# Changing an antibody against an EfeO-type cupredoxin-like protein

The target is an EfeO-type cupredoxin-like domain-containing protein.

Target sequence: MKTLNRRDFGVQLGLALAAAMLLPATKARADDMDVHIDNFVFQPAELKIKVGTTVTWTNRDDIPHTVVSAGKFRSKTLDTDDKFSFTFTNAGEYKYFCSLHPHMTGMIKVE

Starting antibody Fv, numbered sequentially along each chain: VH: QVQLVQSGAEVKKPGSSVKVSCKASGGNIRNYAIHWVRQAPGQGLEWIGRISFRTGRINYNQKFKGRATITADKSTSTAYMELSSLRSEDTAVYYCARQDLLNGNPLDYWGQGTLVTVSS VL: QIQLTQSPSSLSASVGDRVTITCSASSSVQYVYWYQQKPGKAPKAWIYYTSTLESGVPSRFSGSGSGTDYTLTISSLQPEDFATYYCQQGRSYPLTFGGGTKVEIK

The two are predicted to dock like this:
């Protein structure tokens, strides 16, 4: 199932912190969201999601990129068609960028 | 010393096709995308599409879907743009331009342009 | 597709004048690129990522803006600056250019 990067323990203590830590694996469903990387841009550059959403970045560009939010998450180098996923469990704003191309920036707003 | 050299000017009749070539030299061609941009006399710039020498991926401006065909030959470092069903409003200077795929900077090297005149 | 509207479409100015050219996008583009074109020549890359000057571009040029609104400014116009300037967005396909701003000698 959905695995994977459901963590952001460095973010503030969102509403879910106590309850989410005690629950079995099943979380209230949030629609998963995609961000595409193409032409040195994150598409969409700003994404609003609810707590519990998994966001998957897919690199559709012709060159490797990364997805990095300092202290929050860091992908490996993503070649063309590679993916990175992260599950946002705390509300807040998460600025991120490509560490190979720092002008490429994005924002995830979690509410 | 990146350089893009285009094929020469062409005069075409309506309904025919034109194929413009763009030979790249200098640098590592595998890190280039070649874009095609046209400029009608006294007008602005209009993006037609691009091709990546790294991946072969092609993107078209939908306005030209069905008429424009962009190709590349890696062995000769040459990109091509063919425009079919020509009309008088296709009269323009056609440019090829490089995007460096490593940094994504703007179209930093341009060919000299190819004037295509469509007249009856 | 994202439309870029440049203003003014042309202007007349004297050497030494401060010139400002605007580029307005129909939706947010995060940054724009600028090109300089002289008559009979291909465009030249001039400013990328809104504010980064291409190598060899004089420091009298600057770029700024965010979201939908961007500017190119020439602090003290020089004779070699008379040209047409285009903004361009790379945010989404098709890539689009502004209509251009022609800077002419008064």
């Amino acid at each position: 199932m959905k695995t994977l990067n459901r963590r952001d323990f460095g973010v503030q203590l969102g509403l879910a912190l106590a309850a989410a830590m005690l629950l079995p694996a099943t979380k209230a469903r949030a629609d998963d969201m995609d961000v595409h990387i193409d032409n040195f841009v994150f598409q969409p550059a700003e994404l609003k999601i609810k707590v519990g959403t998994t966001v998957t970045w897919t690199n559709r560009d012709d060159i490797p990129h990364t997805v990095v939010s300092a202290g929050k998450f860091r992908s490996k180098t993503l070649d063309t068609d590679d993916k990175f996923s992260f599950t946002f469990t705390n509300a807040g704003e998460y600025k991120y960028f490509c560490s190979l191309h720092p002008h490429m920036t994005g924002m995830i707003k979690v509410e | 010393q990146v350089q893009l050299v285009q094929s020469g000017a062409e005069v075409k009749k309506p309904g025919s096709s034109v194929k413009v070539s763009c030979k790249a030299s200098g640098g590592n061609i595998r890190n280039y995308a070649i874009h095609w941009v046209r400029q009608a006399p006294g007008q602005g710039l209009e993006w037609i599409g691009r091709i990546s020498f790294r991946t072969g991926r092609i993107n078209y401006n939908q306005k030209f879907k069905g008429r424009a065909t962009i190709t590349a030959d890696k062995s000769t470092s040459t990109a091509y743009m063919e425009l079919s069903s020509l009309r008088s409003e296709d009269t323009a200077v056609y440019y090829c331009a490089r995007q460096d795929l490593l940094n994504g900077n703007p179209l930093d090297y341009w060919g000299q342009g190819t004037l295509v005149t469509v007249s009856s | 597709q994202i439309q870029l509207t440049q203003s003014p479409s042309s202007l007349s100015a004297s050497v030494g004048d401060r010139v400002t050219i605007t580029c307005s996008a129909s939706s947010s583009v995060q940054y724009v690129y600028w090109y300089q074109q002289k008559p009979g020549k291909a465009p030249k890359a001039w400013i990328y990522y809104t504010s980064t000057l291409e190598s060899g571009v004089p420091s009298r040029f600057s770029g700024s803006g965010s979201g939908t609104d961007y500017t190119l400014t020439i602090s003290s116009l020089q004779p070699e600056d008379f040209a047409t300037y285009y903004c361009q967005q790379g945010r989404s396909y098709p890539l689009t250019f502004g209509g251009g701003t022609k800077v002419e000698i008064k």

Every structure and binding outcome here comes from prediction, and none from measurement.

(1) The first mutant is VH L102V. In CDR-H3, VH Leu102 rests against the target's Ile63 and hydrogen-bonds through its backbone to the target's His101. The mutant comes out about level in the prediction, so the starting design remains the current lead. Valine keeps the backbone bond but loses Ile63, which suggests that this bit of packing is worth little.

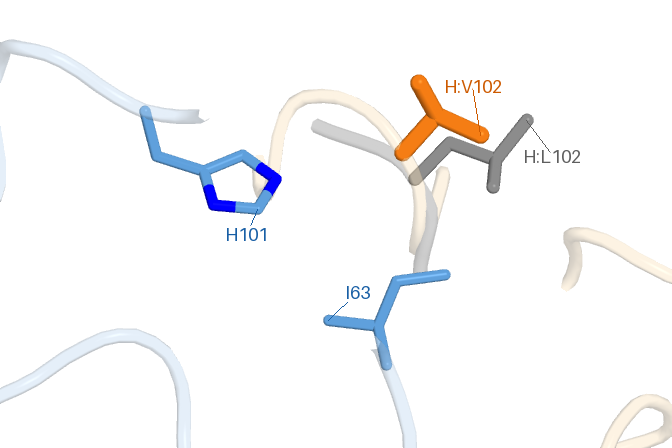
VH L102V beside Ile63 and His101, with the old side chain in gray, the new one in orange and target residues in blue. Here and below, any dashes link polar atoms that lie close in one sampled model; the text follows the consensus of the predictions, so the two can differ.

(2) VL G90S changes a CDR-L3 glycine whose backbone hydrogen-bonds to the target's Asn39. It is predicted to bind more tightly and becomes the current lead. Serine keeps that bond, while VL Arg91 gains packing against target Ala45 and VH Leu102 lets go of target Ile63. Since serine adds no contact itself, it may help by restraining a flexible loop.

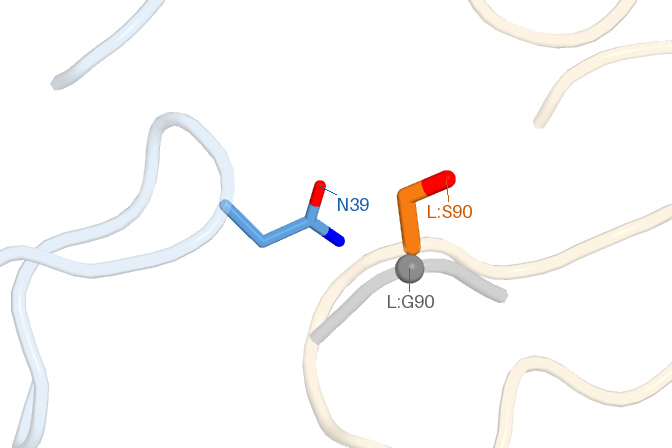
VL G90S next to the target's Asn39.

(3) VH L101K replaces a CDR-H3 leucine that lies against the target's Asp62 and Ile63. This mutant scores far below the current lead and is dropped. The lysine forms salt bridges with target Asp61 and Asp62 and touches Phe40 and Ile63, while VL Arg91 loses its contacts with target Phe42 and Ala45. Those losses, or the cost of stripping water from a charge, may outweigh the gains in this setting.

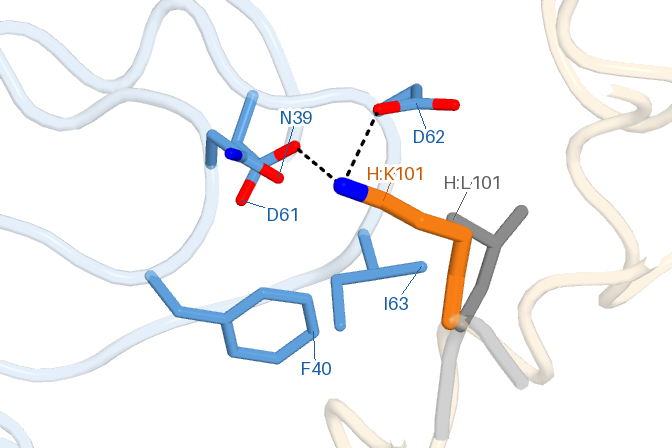
VH L101K among the target's Asn39, Phe40, Asp61, Asp62 and Ile63.

(4) VH R50Q + VH L101Q puts glutamine in place of that same leucine and of a CDR-H2 arginine that forms a salt bridge with target Asp62. The pair comes out far behind in the prediction. No reliable binding pose emerges, so there are no new contacts to read. Removing a positive charge from an acidic patch is a plausible cause, though the two changes cannot be separated.

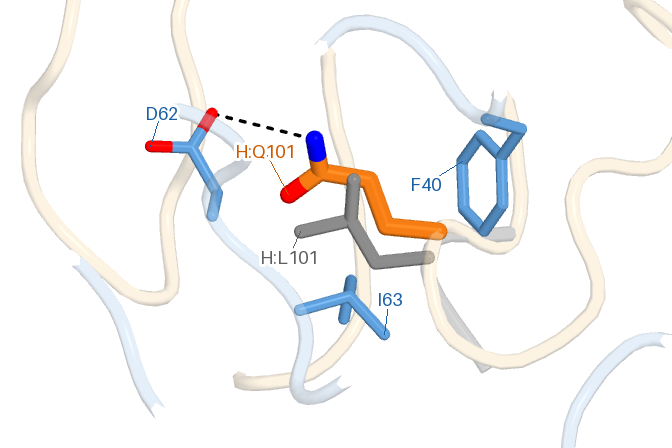
VH L101Q with the target's Phe40, Asp62 and Ile63.

(5) VL S92Y + VL L95S alters CDR-L3, where the serine has no consistent target contact and the leucine just grazes target Asn39. The mutant is predicted to bind much more weakly. The tyrosine only brushes Asn39, and the new serine finds no partner. Despite some gains nearby, VL Gln30, Tyr31 and Arg91 all lose hydrogen bonds to the target's backbone, suggesting that the light chain sits less well.

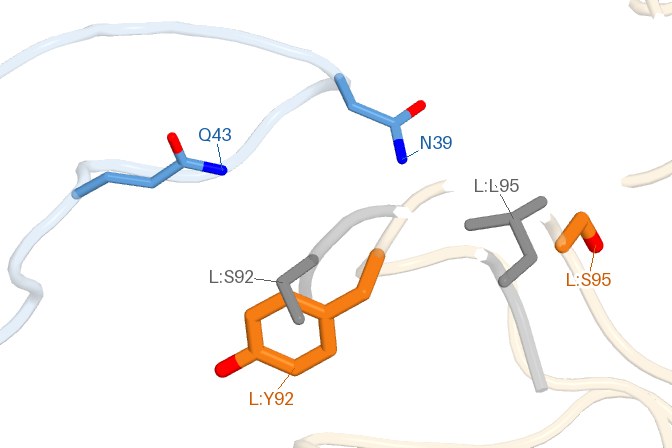
VL S92Y + VL L95S near the target's Asn39 and Gln43.

(6) Next is VH N105P + VL E54Q + VL R91Q. Of the old residues, only VL Arg91 steadily engages the target, packing against Val41 and Ala45 and hydrogen-bonding with Phe42 and Gln43. The mutant comes out ahead in the prediction, and all three changes enter the current lead. VH Pro105 now meets target Phe40, VL Gln54 stays out of contact, and VL Gln91 touches only lightly. VL Tyr31 moves its hydrogen bond from the backbone of target Phe40 to that of His103. The proline's packing may help, but this mutant alone cannot assign credit.

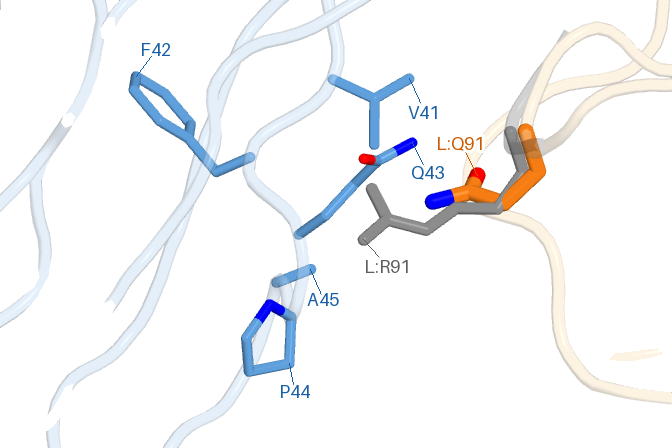
VL R91Q alongside the target's Val41 through Ala45.

(7) VH R54A + VL Y31S shortens two side chains. The arginine hydrogen-bonds to the backbone of target Asp62 and leans on Ile63, while the tyrosine both bonds to and rests on target His103. The result scores below the current lead. Alanine hardly reaches Asp62 and serine makes no lasting contact, so lost reach at either site could explain the drop.

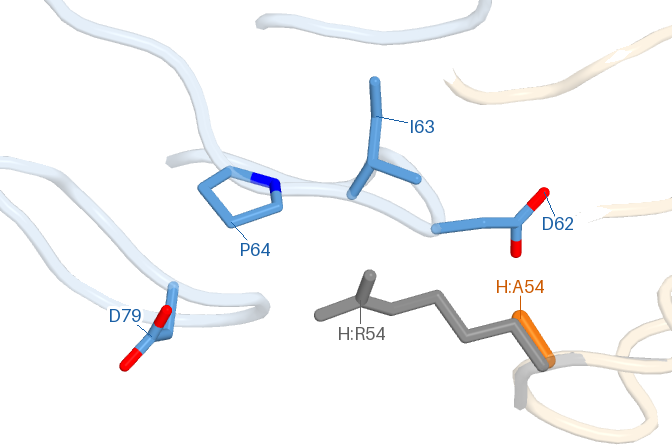
VH R54A with the target's Asp62, Ile63, Pro64 and Asp79.

(8) VH G104K replaces a CDR-H3 glycine that lightly brushes target Phe40. The change is predicted to destabilize the complex greatly. Lysine finds no steady partner, and VL Tyr31 leaves target His103 for Phe40 and Val41. The loop probably needs glycine's small size or backbone freedom here.

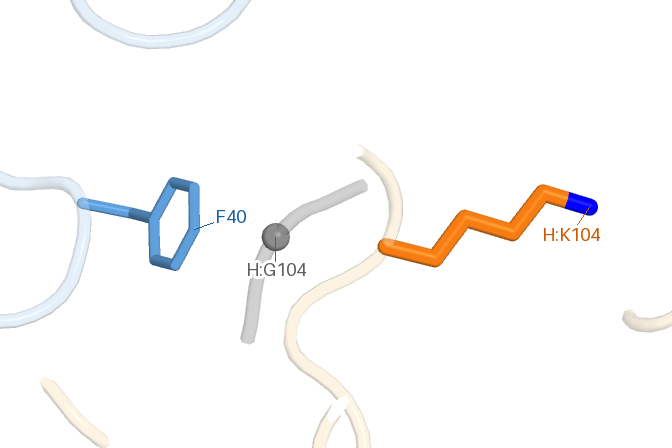
VH G104K beside the target's Phe40.

(9) VH P105N restores the original asparagine where proline sits against target Phe40. It comes out behind in the prediction, so proline stays. The packing disappears, and VL Tyr31 returns from target His103 to the Phe40 backbone. This reversal isolates one change from mutant 6 and supports a contribution from proline, perhaps through both packing and loop shape.

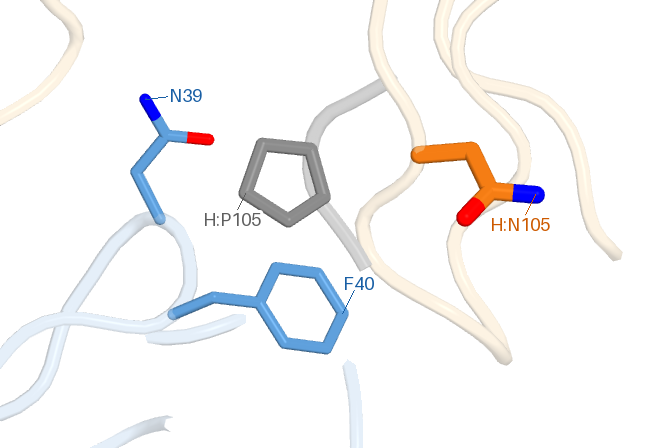
VH P105N near the target's Asn39 and Phe40.

(10) VH P105V swaps the same proline, with its contact to target Phe40, for another small nonpolar residue. Predicted binding is much weaker. Valine makes no stable contact, although VL Tyr31 picks up target Val41. Hydrophobicity alone seems insufficient, which points to the shape of proline's ring or its constraint on the backbone.

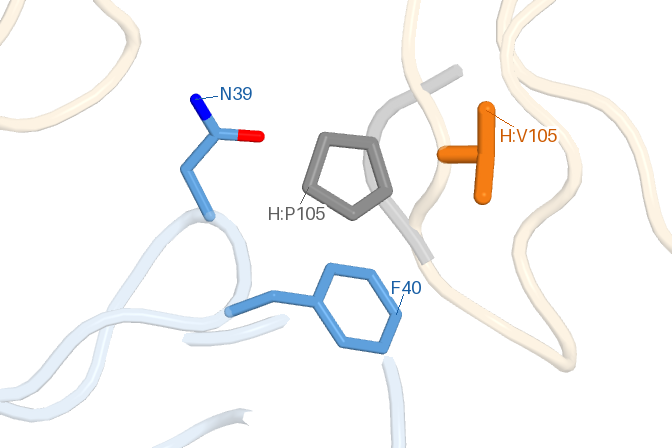
VH P105V near the target's Asn39 and Phe40.

(11) VH S52K + VH L101F changes two residues that lie against target Asp62, with the leucine also touching Ile63. The mutant scores far below the current lead. Lysine hydrogen-bonds to the Asp62 backbone, and the phenylalanine's backbone bonds to target His101. Both new side chains meet Ile63, which VH Arg54 loses. Crowding is possible, but the contacts do not explain so large a fall.

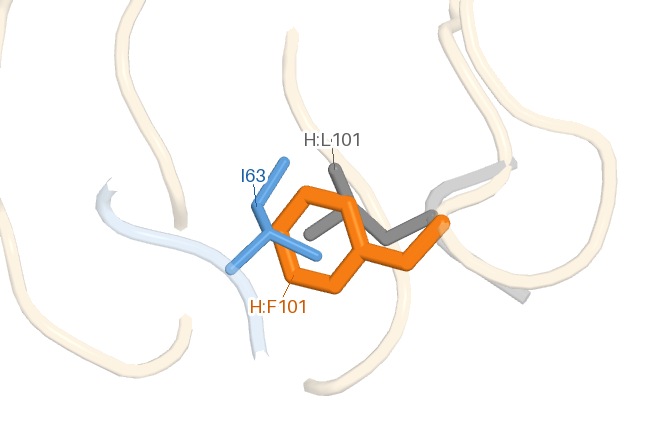
VH L101F at the target's Ile63, with the old binder laid onto the new pose.

(12) VL Q30Y + VL Y31G alters CDR-L1, where glutamine hydrogen-bonds to both the backbone and side chain of target Thr105, and tyrosine holds target His103. Together they are predicted to destabilize the complex sharply. The new tyrosine covers target Val41, Ala45 and Thr105 but keeps only the backbone bond, and glycine has no steady contact. The added packing apparently cannot replace what is lost.

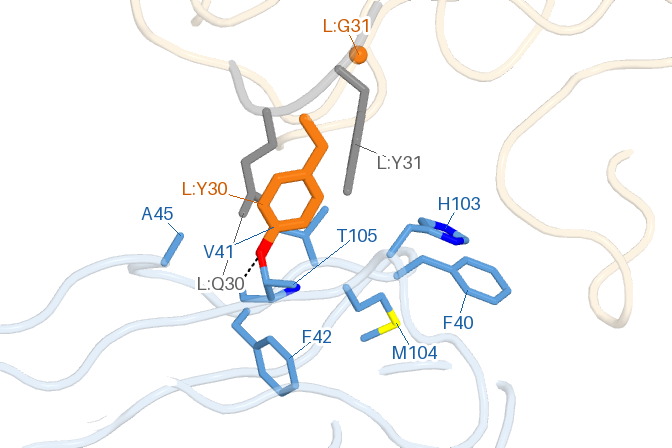
VL Q30Y + VL Y31G with target residues including Val41, Ala45, His103 and Thr105.

(13) VH L101K + VL S92R replaces the leucine against target Asp62 and Ile63, along with a serine that has no regular partner. The mutant is predicted to bind more tightly and takes over as the current lead. Lysine forms salt bridges with target Asp61 and Asp62, hydrogen-bonds to Asn39 and lies along Phe40 and Ile63, while arginine merely skims target Gln43. The same lysine fares badly in mutant 3, where it lacks the Asn39 bond. Its value seems to depend on context, supplied by VL Arg92, the changes from mutant 6, or both.

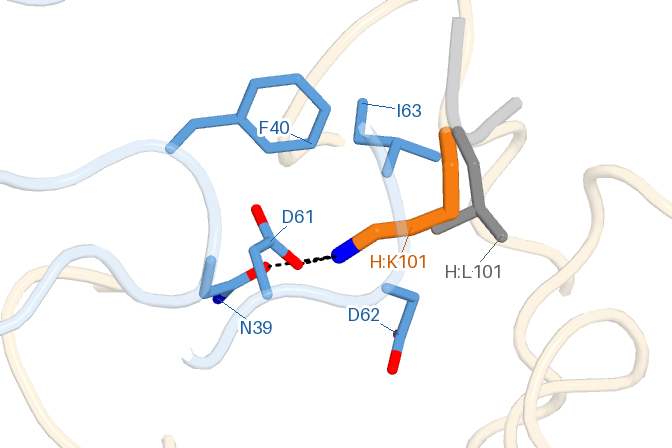
VH L101K among the target's Asn39, Phe40, Asp61, Asp62 and Ile63.

(14) VL Q30Y now appears alone, replacing the glutamine bonded to target Thr105. It falls far behind in the prediction. Tyrosine rests on target Ala45 with neither hydrogen bond, the binder shifts, and VH Arg54 loses target Ile63. Since VL Tyr31 is retained this time, the glutamine looks like an anchor in its own right.

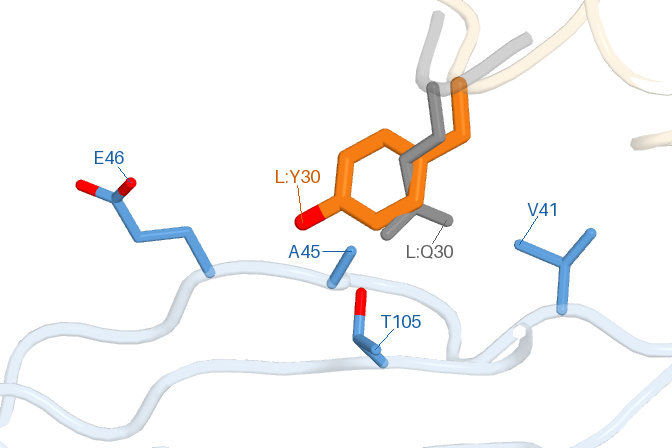
VL Q30Y with the target's Val41, Ala45, Glu46 and Thr105.

(15) VH S52T + VH G104K + VL Y49H changes the serine against target Asp62, the glycine near target Phe40 and a CDR-L2 tyrosine against target His103. The mutant scores far below the current lead and cannot be placed on the target with confidence. VH G104K is a suspect, given mutant 8, but the other changes may contribute.

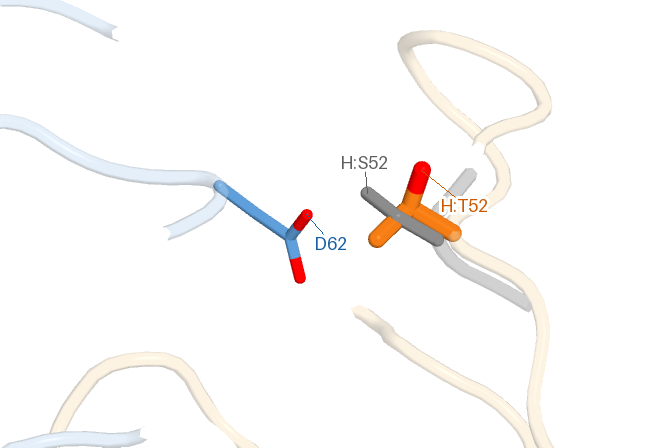
VH S52T at the target's Asp62, with the mutant laid onto the earlier design's pose.

(16) VH R50E + VH G104N + VL Y49I changes that same glycine and tyrosine, plus the arginine paired with target Asp62. It is predicted to bind far more weakly, and its pose is too uncertain to interpret. Glutamate could well repel Asp62, though its effect is not isolated.

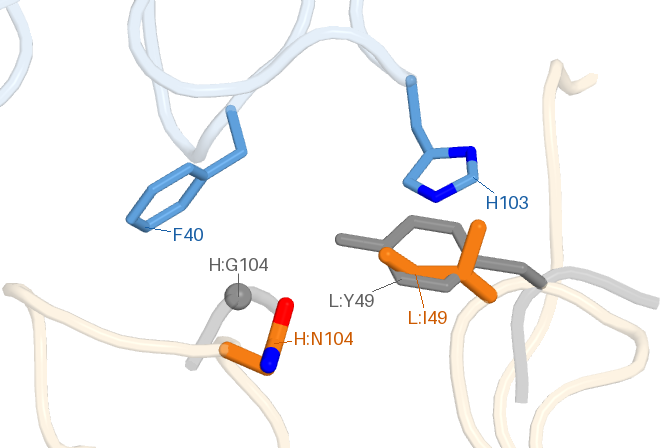
VL Y49I + VH G104N with the target's Phe40 and His103.

The best design overall is mutant 13, which carries VH L101K + VH N105P + VL E54Q + VL G90S + VL R91Q + VL S92R. It comes out far ahead of the starting antibody in the prediction, with a confidently modelled interface.

Final sequence: VH: QVQLVQSGAEVKKPGSSVKVSCKASGGNIRNYAIHWVRQAPGQGLEWIGRISFRTGRINYNQKFKGRATITADKSTSTAYMELSSLRSEDTAVYYCARQDKLNGPPLDYWGQGTLVTVSS VL: QIQLTQSPSSLSASVGDRVTITCSASSSVQYVYWYQQKPGKAPKAWIYYTSTLQSGVPSRFSGSGSGTDYTLTISSLQPEDFATYYCQQSQRYPLTFGGGTKVEIK

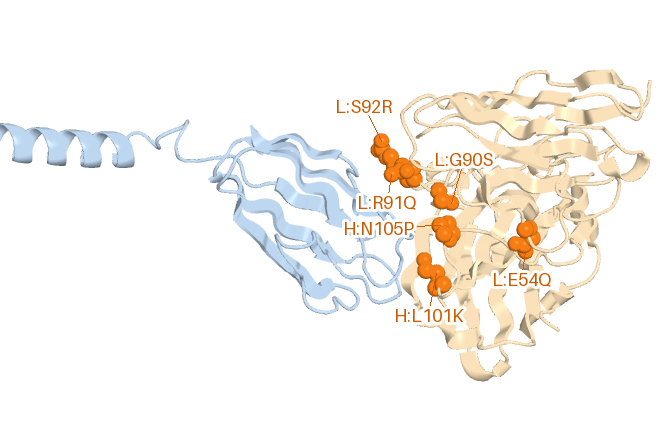
The final complex, with the target in pale blue, the binder in pale orange and side chains that differ from the start as orange spheres.

The predictions favor positive charges and hydrogen-bond donors around the target's acidic patch. VH Arg50, Arg57 and Lys101 all pair with target Asp62, with the small VH Ser52 and Thr55 fitting alongside. VH Arg57 also reaches target Asp38, and VH Arg54 reaches target Asp79. Lysine at VH 101 offers both a charged tip and a nonpolar stem, but is favored only alongside other changes.

Elsewhere, they favor proline at VH 105 against target Phe40, glycine at VH 104 and serine at VL 90. VH Gln99 and VL Tyr93 meet target Asn39, VL Gln91 meets target Val41 and Gln43, and tyrosines at VL 31 and 49 cover target His103. At VL 30, glutamine supplies hydrogen bonds to target Thr105.

The predictions argue against lysine at VH 104, valine or asparagine at VH 105, and tyrosine at VL 30. Removing the charge at VH 50, enlarging VH 52 or shrinking VL 31 also looks risky, although that evidence comes only from combined changes.